Client: An exposed phenylalanine on a target helix stands out at this site. The target is a phospholipase C/D domain-containing protein from Microscilla, possibly just one domain of it: MKKSYYFLWFRLHQTDQYLIWVQADHNLVYLETPSFLPTFSSKEALKQYAHTKQIQLEADPPVLHHLDLALGWLSNPQADFNCLQFLAAWHLFGDIARSVNKFFLGNQQKDRLTNQVYDKLFGGNNRPASAYDPHWTVTELKRLAEVLTQGFQLMKGVTKEIKR

The starting minibinder has 85 residues: MSKEKLEKLREELLEQLESGDADKEKVRKIRKEILEIIAGKNQSEFLLLHLYFMFFDSFKDEGRKDHAKRALERIYDIVEFILSQ

Predicted complex (target, then binder):
Amino acid sequence: MKKSYYFLWFRLHQTDQYLIWVQADHNLVYLETPSFLPTFSSKEALKQYAHTKQIQLEADPPVLHHLDLALGWLSNPQADFNCLQFLAAWHLFGDIARSVNKFFLGNQQKDRLTNQVYDKLFGGNNRPASAYDPHWTVTELKRLAEVLTQGFQLMKGVTKEIKR
Amino acid sequence: MSKEKLEKLREELLEQLESGDADKEKVRKIRKEILEIIAGKNQSEFLLLHLYFMFFDSFKDEGRKDHAKRALERIYDIVEFILSQ
């Protein structure tokens, strides 16, 4: 399968940032080196970088991955609970983990509790566009927190070097 | 909004659902066309569709057939909703 390169828009620490998302045999993120995920403060900066790497970006407009919602919930459980944005974060963390070849609990298909938590976020089977508000057990919420925390730690570990 | 084009894309989605093993490339083409049609017009649905198409890709890559089917069913239902407006 040919590689396709896309803008990916995320908001973290109230700051809009962008990275290059890669659609290939697997969904990945573009790395400068095996441990360096470049992020950009604007689409223009990302376009310039892509140009220097001879990467042709797809024209698709990006959609917001609002990571502060997940981060805020981890810091304050009374914060808004947003299943869709937690799933968006989960998948982004999974793509990053796959790209840097690191363990991420959210990618473990054999972990039954993790799958159960994922399925609740996904909104159950055959439920179109209706409000879905599942009841969460303490055990499930702890696992969700574990997955999201691992994702943020992973992301911080590979993008922290870019800010220097 | 090109209602006729979106109805045709809905039928292509249904073909992929009924195949039992949707083709990743055909779904990718459907994604590009649907998102082009609704960008700037249906902001809430654009977000949902964009994310569920990304989820579909992940499920296909991981061999999670049931989840891939569920993602496509969700996408189909959202397109149905848009068309019913």
């Amino acid at each position: 399968m040919k590689k396709s390169y896309y803008f990916l828009w995320f908001r973290l620490h109230q700051t809009d940032q962008y990275l290059i998302w890669v659609q290939a045999d697997h969904n990945l993120v573009y790395l400068e080196t095996p441990s360096f995920l470049p992020t950009f403060s604007s689409k223009e900066a990302l376009k310039q970088y892509a140009h220097t790497k001879q990467i042709q970006l797809e024209a698709d407009p990006p959609v917001l991955h609002h990571l502060d919602l997940a981060l805020g919930w981890l810091s304050n459980p009374q914060a808004d609970f947003n299943c869709l944005q937690f799933l968006a974060a989960w998948h982004l963390f999974g793509d990053i983990a796959r790209s840097v070849n690191k363990f991420f609990l959210g990618n473990q298909q054999k972990d039954r509790l993790t799958n159960q938590v994922y399925d609740k976020l996904f909104g159950g089977n055959n439920r179109p566009a209706s409000a879905y508000d599942p009841h969460w057990t303490v055990t499930e919420l702890k696992r969700l927190a574990e997955v999201l925390t691992q994702g943020f730690q992973l992301m911080k570990g590979v993008t922290k070097e870019i800010k220097r | 909004m090109s209602k006729e084009k979106l109805e045709k894309l809905r039928e292509e989605l249904l073909e992929q659902l009924e195949s039992g093993d949707a083709d990743k490339e055909k779904v990718r083409k459907i994604r590009k066309e649907i998102l082009e049609i609704i960008a700037g017009k249906n902001q809430s649905e654009f977000l949902l569709l964009h994310l569920y198409f990304m989820f579909f890709d992940s499920f296909k890559d991981e061999g999670r057939k049931d989840h891939a089917k569920r993602a496509l069913e969700r996408i189909y239902d959202i397109v149905e909703f848009i068309l019913s407006q």

How does it sit?

Consultant: Its third helix lies across target Val63, Leu84, Ala88 and His91, reaching that phenylalanine, Phe122. Its second and fourth helices add mostly polar contacts on either side. All structures and binding changes here are computed predictions, not experimental observations.

Client: What does H50F+F55H do?

Consultant: It comes out behind in the prediction, so the start remains the current lead. Both substitutions are on the third helix. Phe50 rests on target Val63 as the histidine does. His55 hydrogen-bonds to target His91 and Tyr118 but gives up the phenylalanine's packing on Leu87 and Ala88. Losing that nonpolar cover may be the cost, though neither change is tested alone.

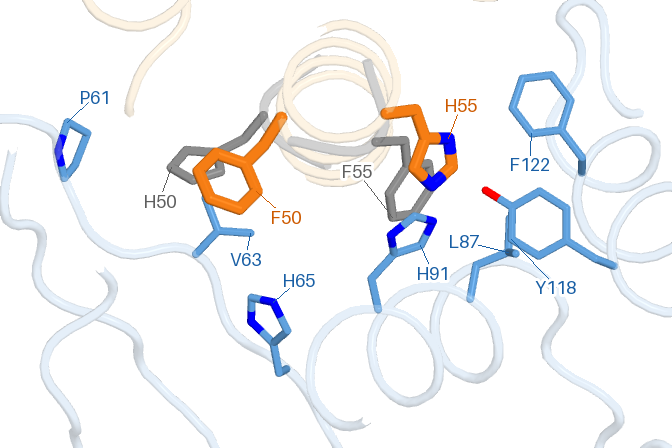
F55H and H50F near target Val63, Leu87, His91 and Tyr118, with old side chains gray, new ones orange and target residues blue. Only one of the repeated predictions is pictured each time, with dashes for its possible hydrogen bonds; a bond that most other predictions lack is treated as absent in the text.

Client: And L51F, on the same helix?

Consultant: The modelled interface improves greatly, and this mutant becomes the current lead. Phe51 keeps the leucine's contacts with target Val63, Leu84 and Ala88 and also reaches His65. The larger, flat ring probably fills this mostly nonpolar patch more completely.

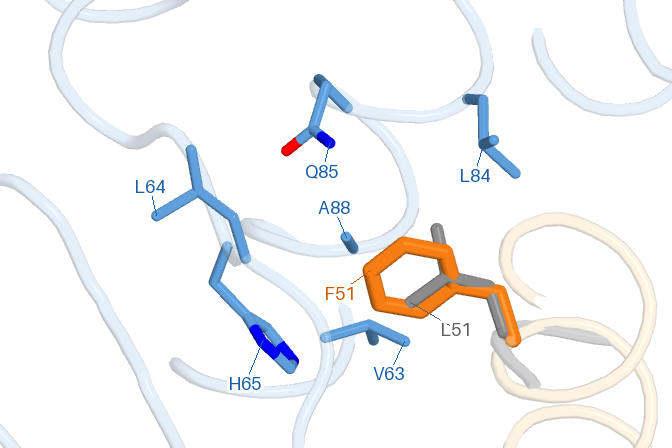
L51F among target Val63, His65, Leu84 and Ala88.

Client: What about F51Y+R74F?

Consultant: That is a large predicted loss, and it is not kept. Tyr51 hydrogen-bonds to target Gln85 and the Leu64 backbone but loses His65. On the fourth helix, Phe74 still packs on target Phe122 but lacks the arginine's hydrogen bonds to that backbone and to Asn126. Either the hydroxyl or the second ring could be responsible.

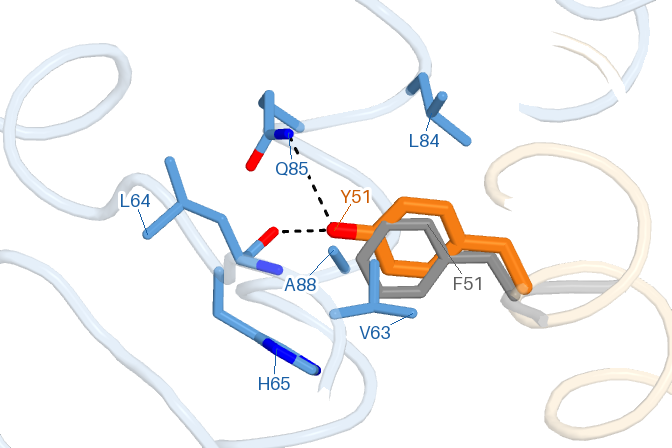
F51Y beside target Leu64, His65 and Gln85.

Client: How does L48A fare?

Consultant: Predicted affinity is essentially unchanged, so the current lead stays. On the third helix, Leu48 packs against target Leu84 and Pro128, whereas alanine only grazes Leu84. That packing seems dispensable.

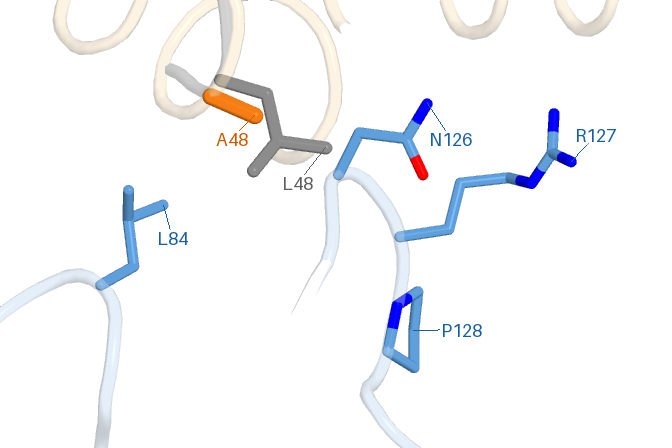
L48A near target Leu84 and Pro128.

Client: And F46Y+L48E?

Consultant: It comes out ahead in the prediction, and both substitutions join the current lead. Tyr46, early in the third helix, keeps the packing on target Pro61 and Val63 and adds a hydrogen bond to the Pro61 backbone. Glu48 still touches target Leu84 but leaves Pro128. The new hydrogen bond is a plausible cause, although the pair cannot be separated.

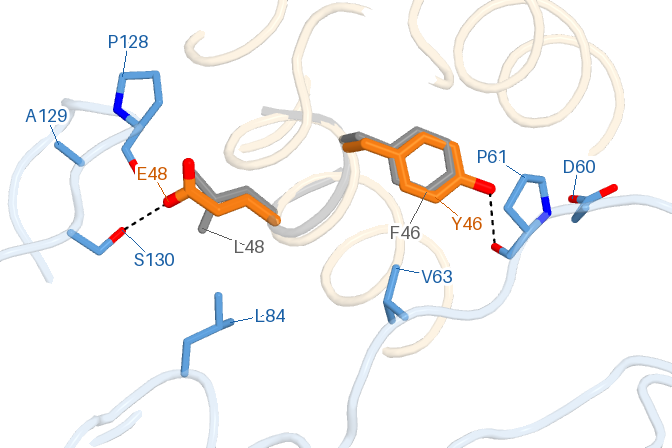
F46Y and L48E with target Pro61, Val63, Leu84 and Pro128.

Client: What happens with A39M+D77S?

Consultant: The prediction hardly moves, and neither is adopted. Met39, in a binder loop, packs on target Pro61, which alanine merely brushes. Position 77, on the fourth helix, has no lasting target contact either way. Extra packing at this edge brings no evident benefit.

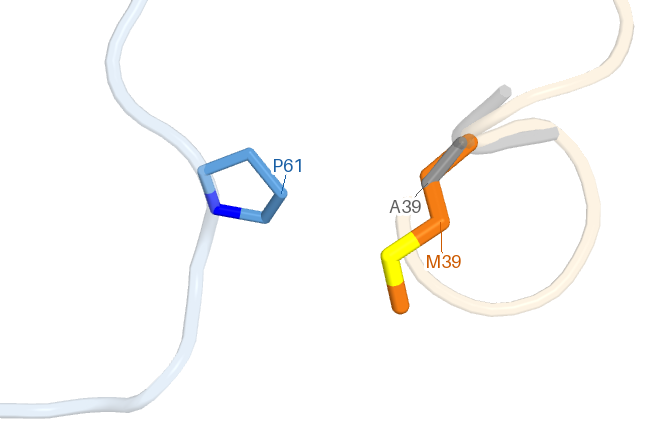
A39M beside target Pro61.

Client: What of L47M+M54R+F59L, all on the third helix?

Consultant: It comes out level in the prediction, leaving the current lead in place. Met47 keeps the contact with target Val63, and Arg54 lies on target Trp21 as the methionine does. Leu59 retains target Tyr118 but loses His91 and Phe122. Unless the effects cancel, these positions allow some variety.

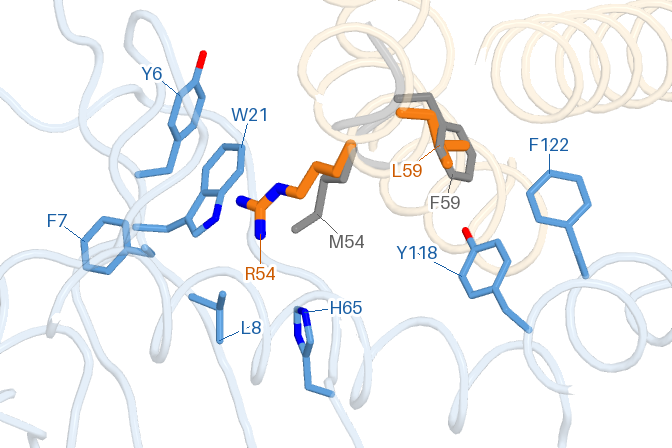
M54R and F59L with target Trp21, Tyr118 and Phe122.

Client: And L35E?

Consultant: There is no clear predicted change, so it is set aside. Leu35, on the second helix, scarcely reaches target Asp60, and glutamate puts a like charge close to it. Binder Lys32 gains salt bridges to target Glu58 and Asp60, perhaps offsetting the repulsion.

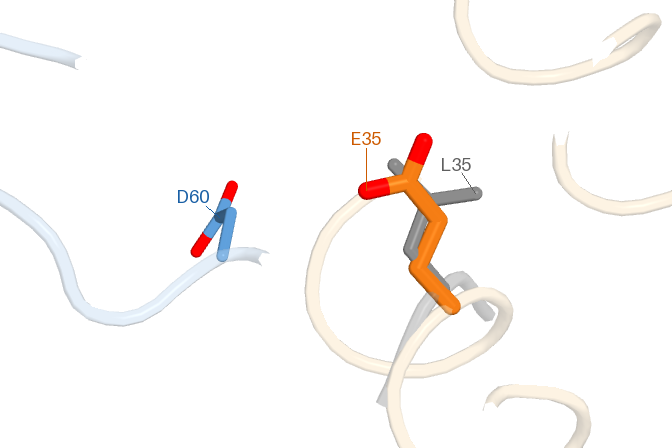
L35E next to target Asp60.

Client: What does F51D do?

Consultant: It is predicted to diminish binding sharply, and Phe51 stays. Aspartate only skims target Val63 and loses His65, Leu84 and Ala88. A short, charged side chain probably leaves the patch unfilled while being costly to shield from water.

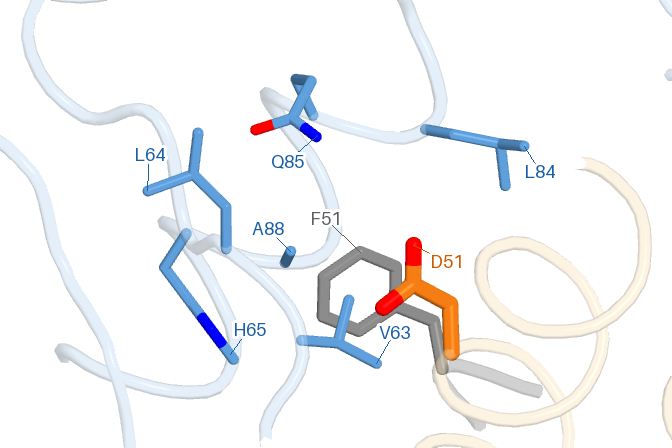
F51D among target Val63, His65, Leu84 and Ala88.

Client: How about K24E+F81Y?

Consultant: Predicted affinity stays about the same, and so does the current lead. Glu24, on the second helix, gives up the lysine's hydrogen bond to the target Ala24 backbone. Tyr81, on the fourth, just brushes target Arg127, where phenylalanine has no stable contact. Both positions look peripheral.

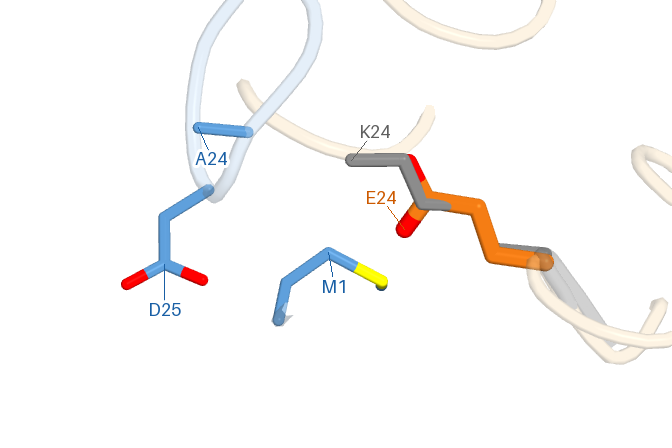
K24E near target Met1, Ala24 and Asp25.

Client: And Y46Q+L47W+R64K?

Consultant: The modelled interface deteriorates badly, so the mutant is dropped. Gln46 loses the tyrosine's packing and its hydrogen bond to the target Pro61 backbone. Trp47 extends beyond target Val63 to Trp9 and Leu64, while Lys64, in a binder loop, keeps the contact with target Gln109. The missing ring at 46 or the bulk at 47 could explain it.

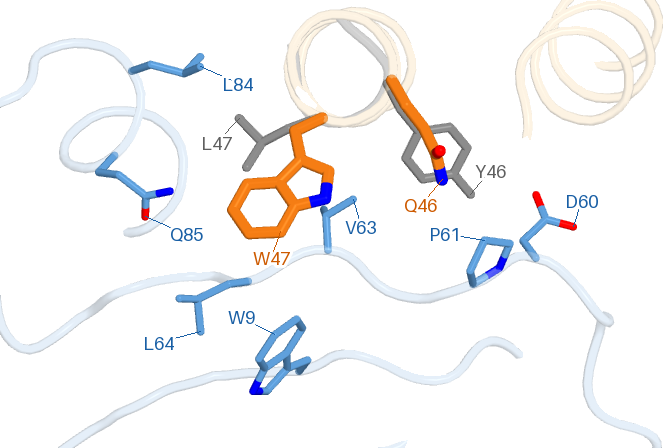
L47W and Y46Q with target Trp9, Pro61, Val63 and Leu64.

Client: What about R64S+A71K?

Consultant: Predicted affinity is lower, and the current lead stands. Ser64 largely lets go of target Gln109. On the fourth helix, Lys71 packs on target Tyr118 and Phe122 and hydrogen-bonds to Tyr118, far beyond the alanine's reach. However, binder His67 loses Tyr118, and binder Glu62 loses its salt bridge to target Arg98. The new contacts may come at the expense of existing ones.

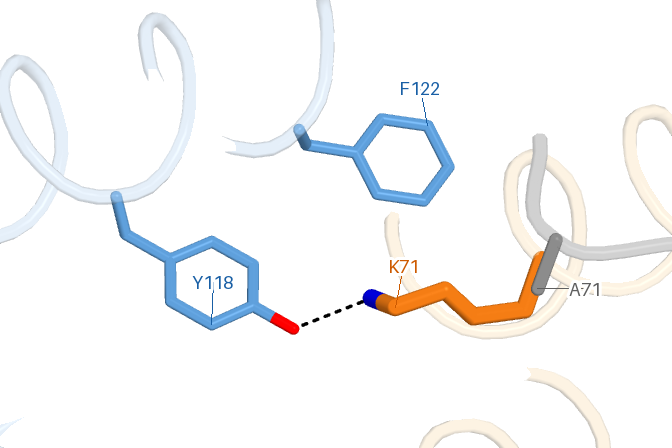
A71K beside target Tyr118 and Phe122.

Client: And F51R+R74G?

Consultant: The prediction shows little difference, and it is not carried forward. Arg51 replaces the ring's packing with a hydrogen bond to the target Leu64 backbone. Position 74 only grazes target Asn125, before and after. The contacts do not explain why losing the ring costs so little. Arginine's length may let it cross the patch to a polar partner, which aspartate cannot do.

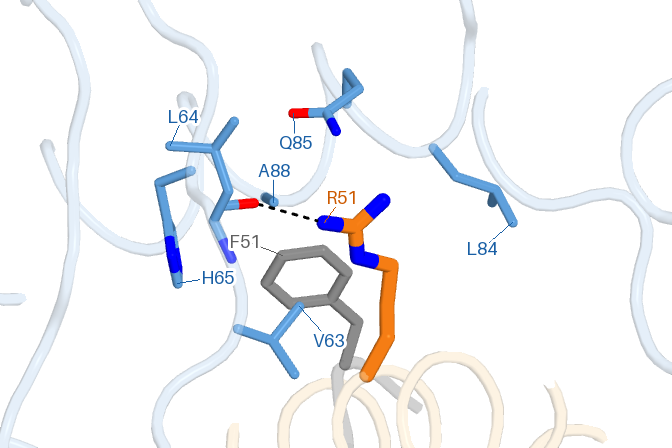
F51R with target Val63, Leu64, His65 and Leu84.

Client: How does F59D+D61S+H67R fare?

Consultant: It is predicted to boost binding, and all three enter the current lead. On the third helix, Asp59 largely gives up the ring's packing on target His91, Tyr118 and Phe122, while Ser61 trades contact with target His26 for a hydrogen bond to the Asp25 backbone. On the fourth, Arg67 keeps packing on target Tyr118 and hydrogen-bonds to Asn115 instead of Asp119. Binder Asp57 also gains a hydrogen bond to target Asn27. Better polar pairing may account for the gain, but no single substitution can be credited.

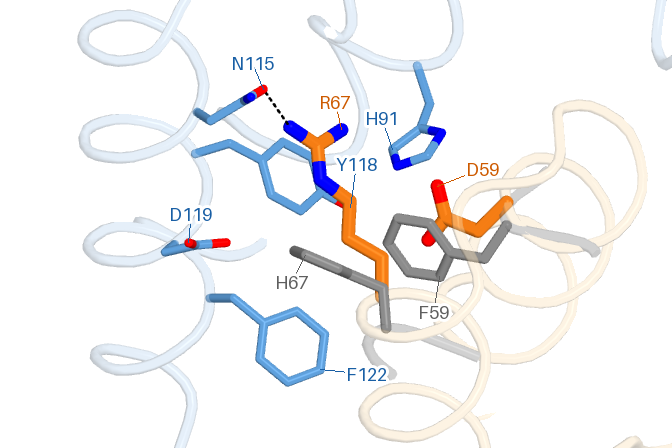
H67R and F59D with target His91, Asn115, Tyr118, Asp119 and Phe122.

Client: What about F81L?

Consultant: It is neutral in the prediction and is not kept. Neither side chain holds a contact with the target from this spot on the fourth helix.

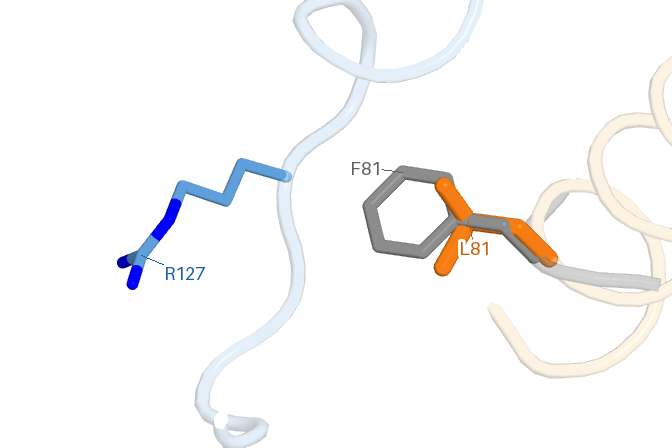
F81L near target Arg127.

Client: And E45V+L47F+R70F?

Consultant: It comes out far behind in the prediction, so the current lead is retained. Position 45, on the third helix, stays clear of the target. Phe47 reaches past target Val63 to Leu84 and Gln85. Phe70, on the fourth helix, packs on target Phe122 and Asn126 but forfeits the arginine's salt bridge to Asp119. The binder shifts, and its Phe51 loses target Val63. Crowding at 47 or the missing salt bridge may be to blame.

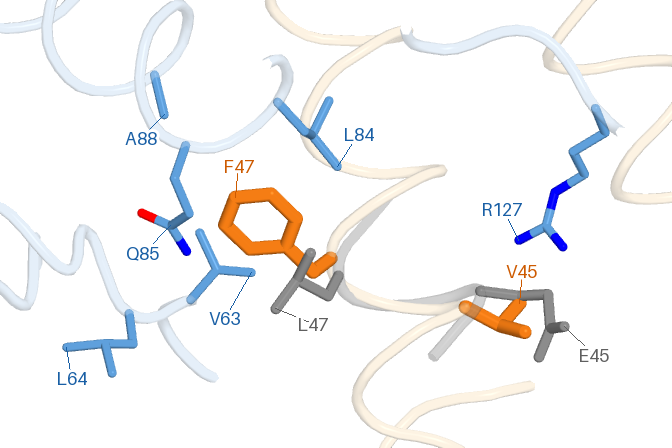
L47F and E45V with target Val63, Leu84, Gln85 and Arg127.

Client: What does R74S do?

Consultant: Predicted binding holds roughly steady, and the current lead stays. Arg74 here packs on target Phe122 and Asn126 and hydrogen-bonds to Asn126 and the Asn125 backbone. Serine keeps only glancing contact, while binder Arg67 gains a salt bridge to target Asp119. The arginine's contacts at 74 appear replaceable.

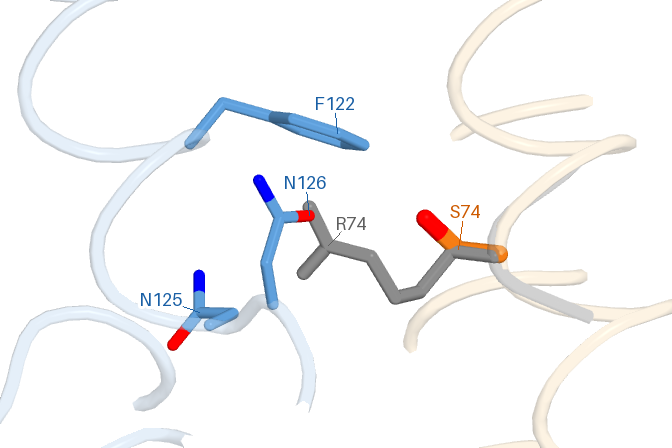
R74S near target Phe122, Asn125 and Asn126.

Client: Which design is best overall?

Consultant: The one carrying F46Y+L48E+L51F+F59D+D61S+H67R. It comes out far ahead of the start in the prediction, with a confidently modelled interface. Its sequence is: MSKEKLEKLREELLEQLESGDADKEKVRKIRKEILEIIAGKNQSEYLELHFYFMFFDSDKSEGRKDRAKRALERIYDIVEFILSQ

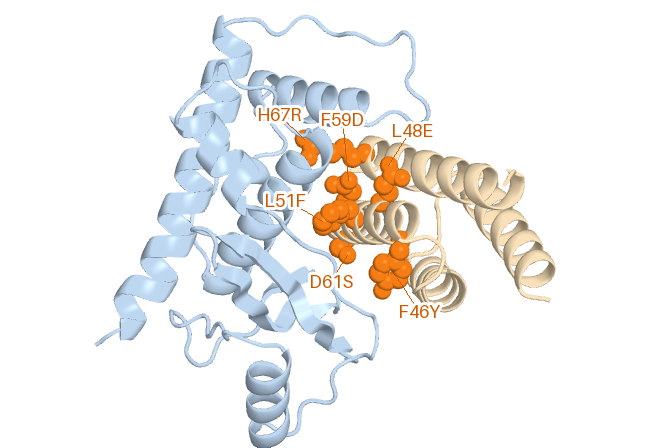
The final complex, with the target pale blue, the binder pale orange and side chains that differ from the start as orange spheres.

Client: So what does this target want from a binder?

Consultant: The predictions favor a nonpolar center with polar edges. The clearest preference is phenylalanine at binder position 51, against target Val63, His65, Leu84 and Ala88. Leucine does less well there and aspartate poorly; tyrosine appears in a losing pair and arginine in a neutral one.

From combined substitutions, and so less certainly, they favor Phe55 over target Leu87 and Ala88, Tyr46 at the target Pro61 backbone, and leucine or methionine at 47. At the edges they favor Ser61 by target Asp25, a long side chain at 64 on target Gln109, and arginines at 67 and 70 facing target Asn115, Tyr118 and Asp119. Binder positions 48, 59, 74 and 81 seem more tolerant.

They argue against a short acid at 51 and, tentatively, against large rings at 47 or trading established packing and salt bridges for new contacts nearby.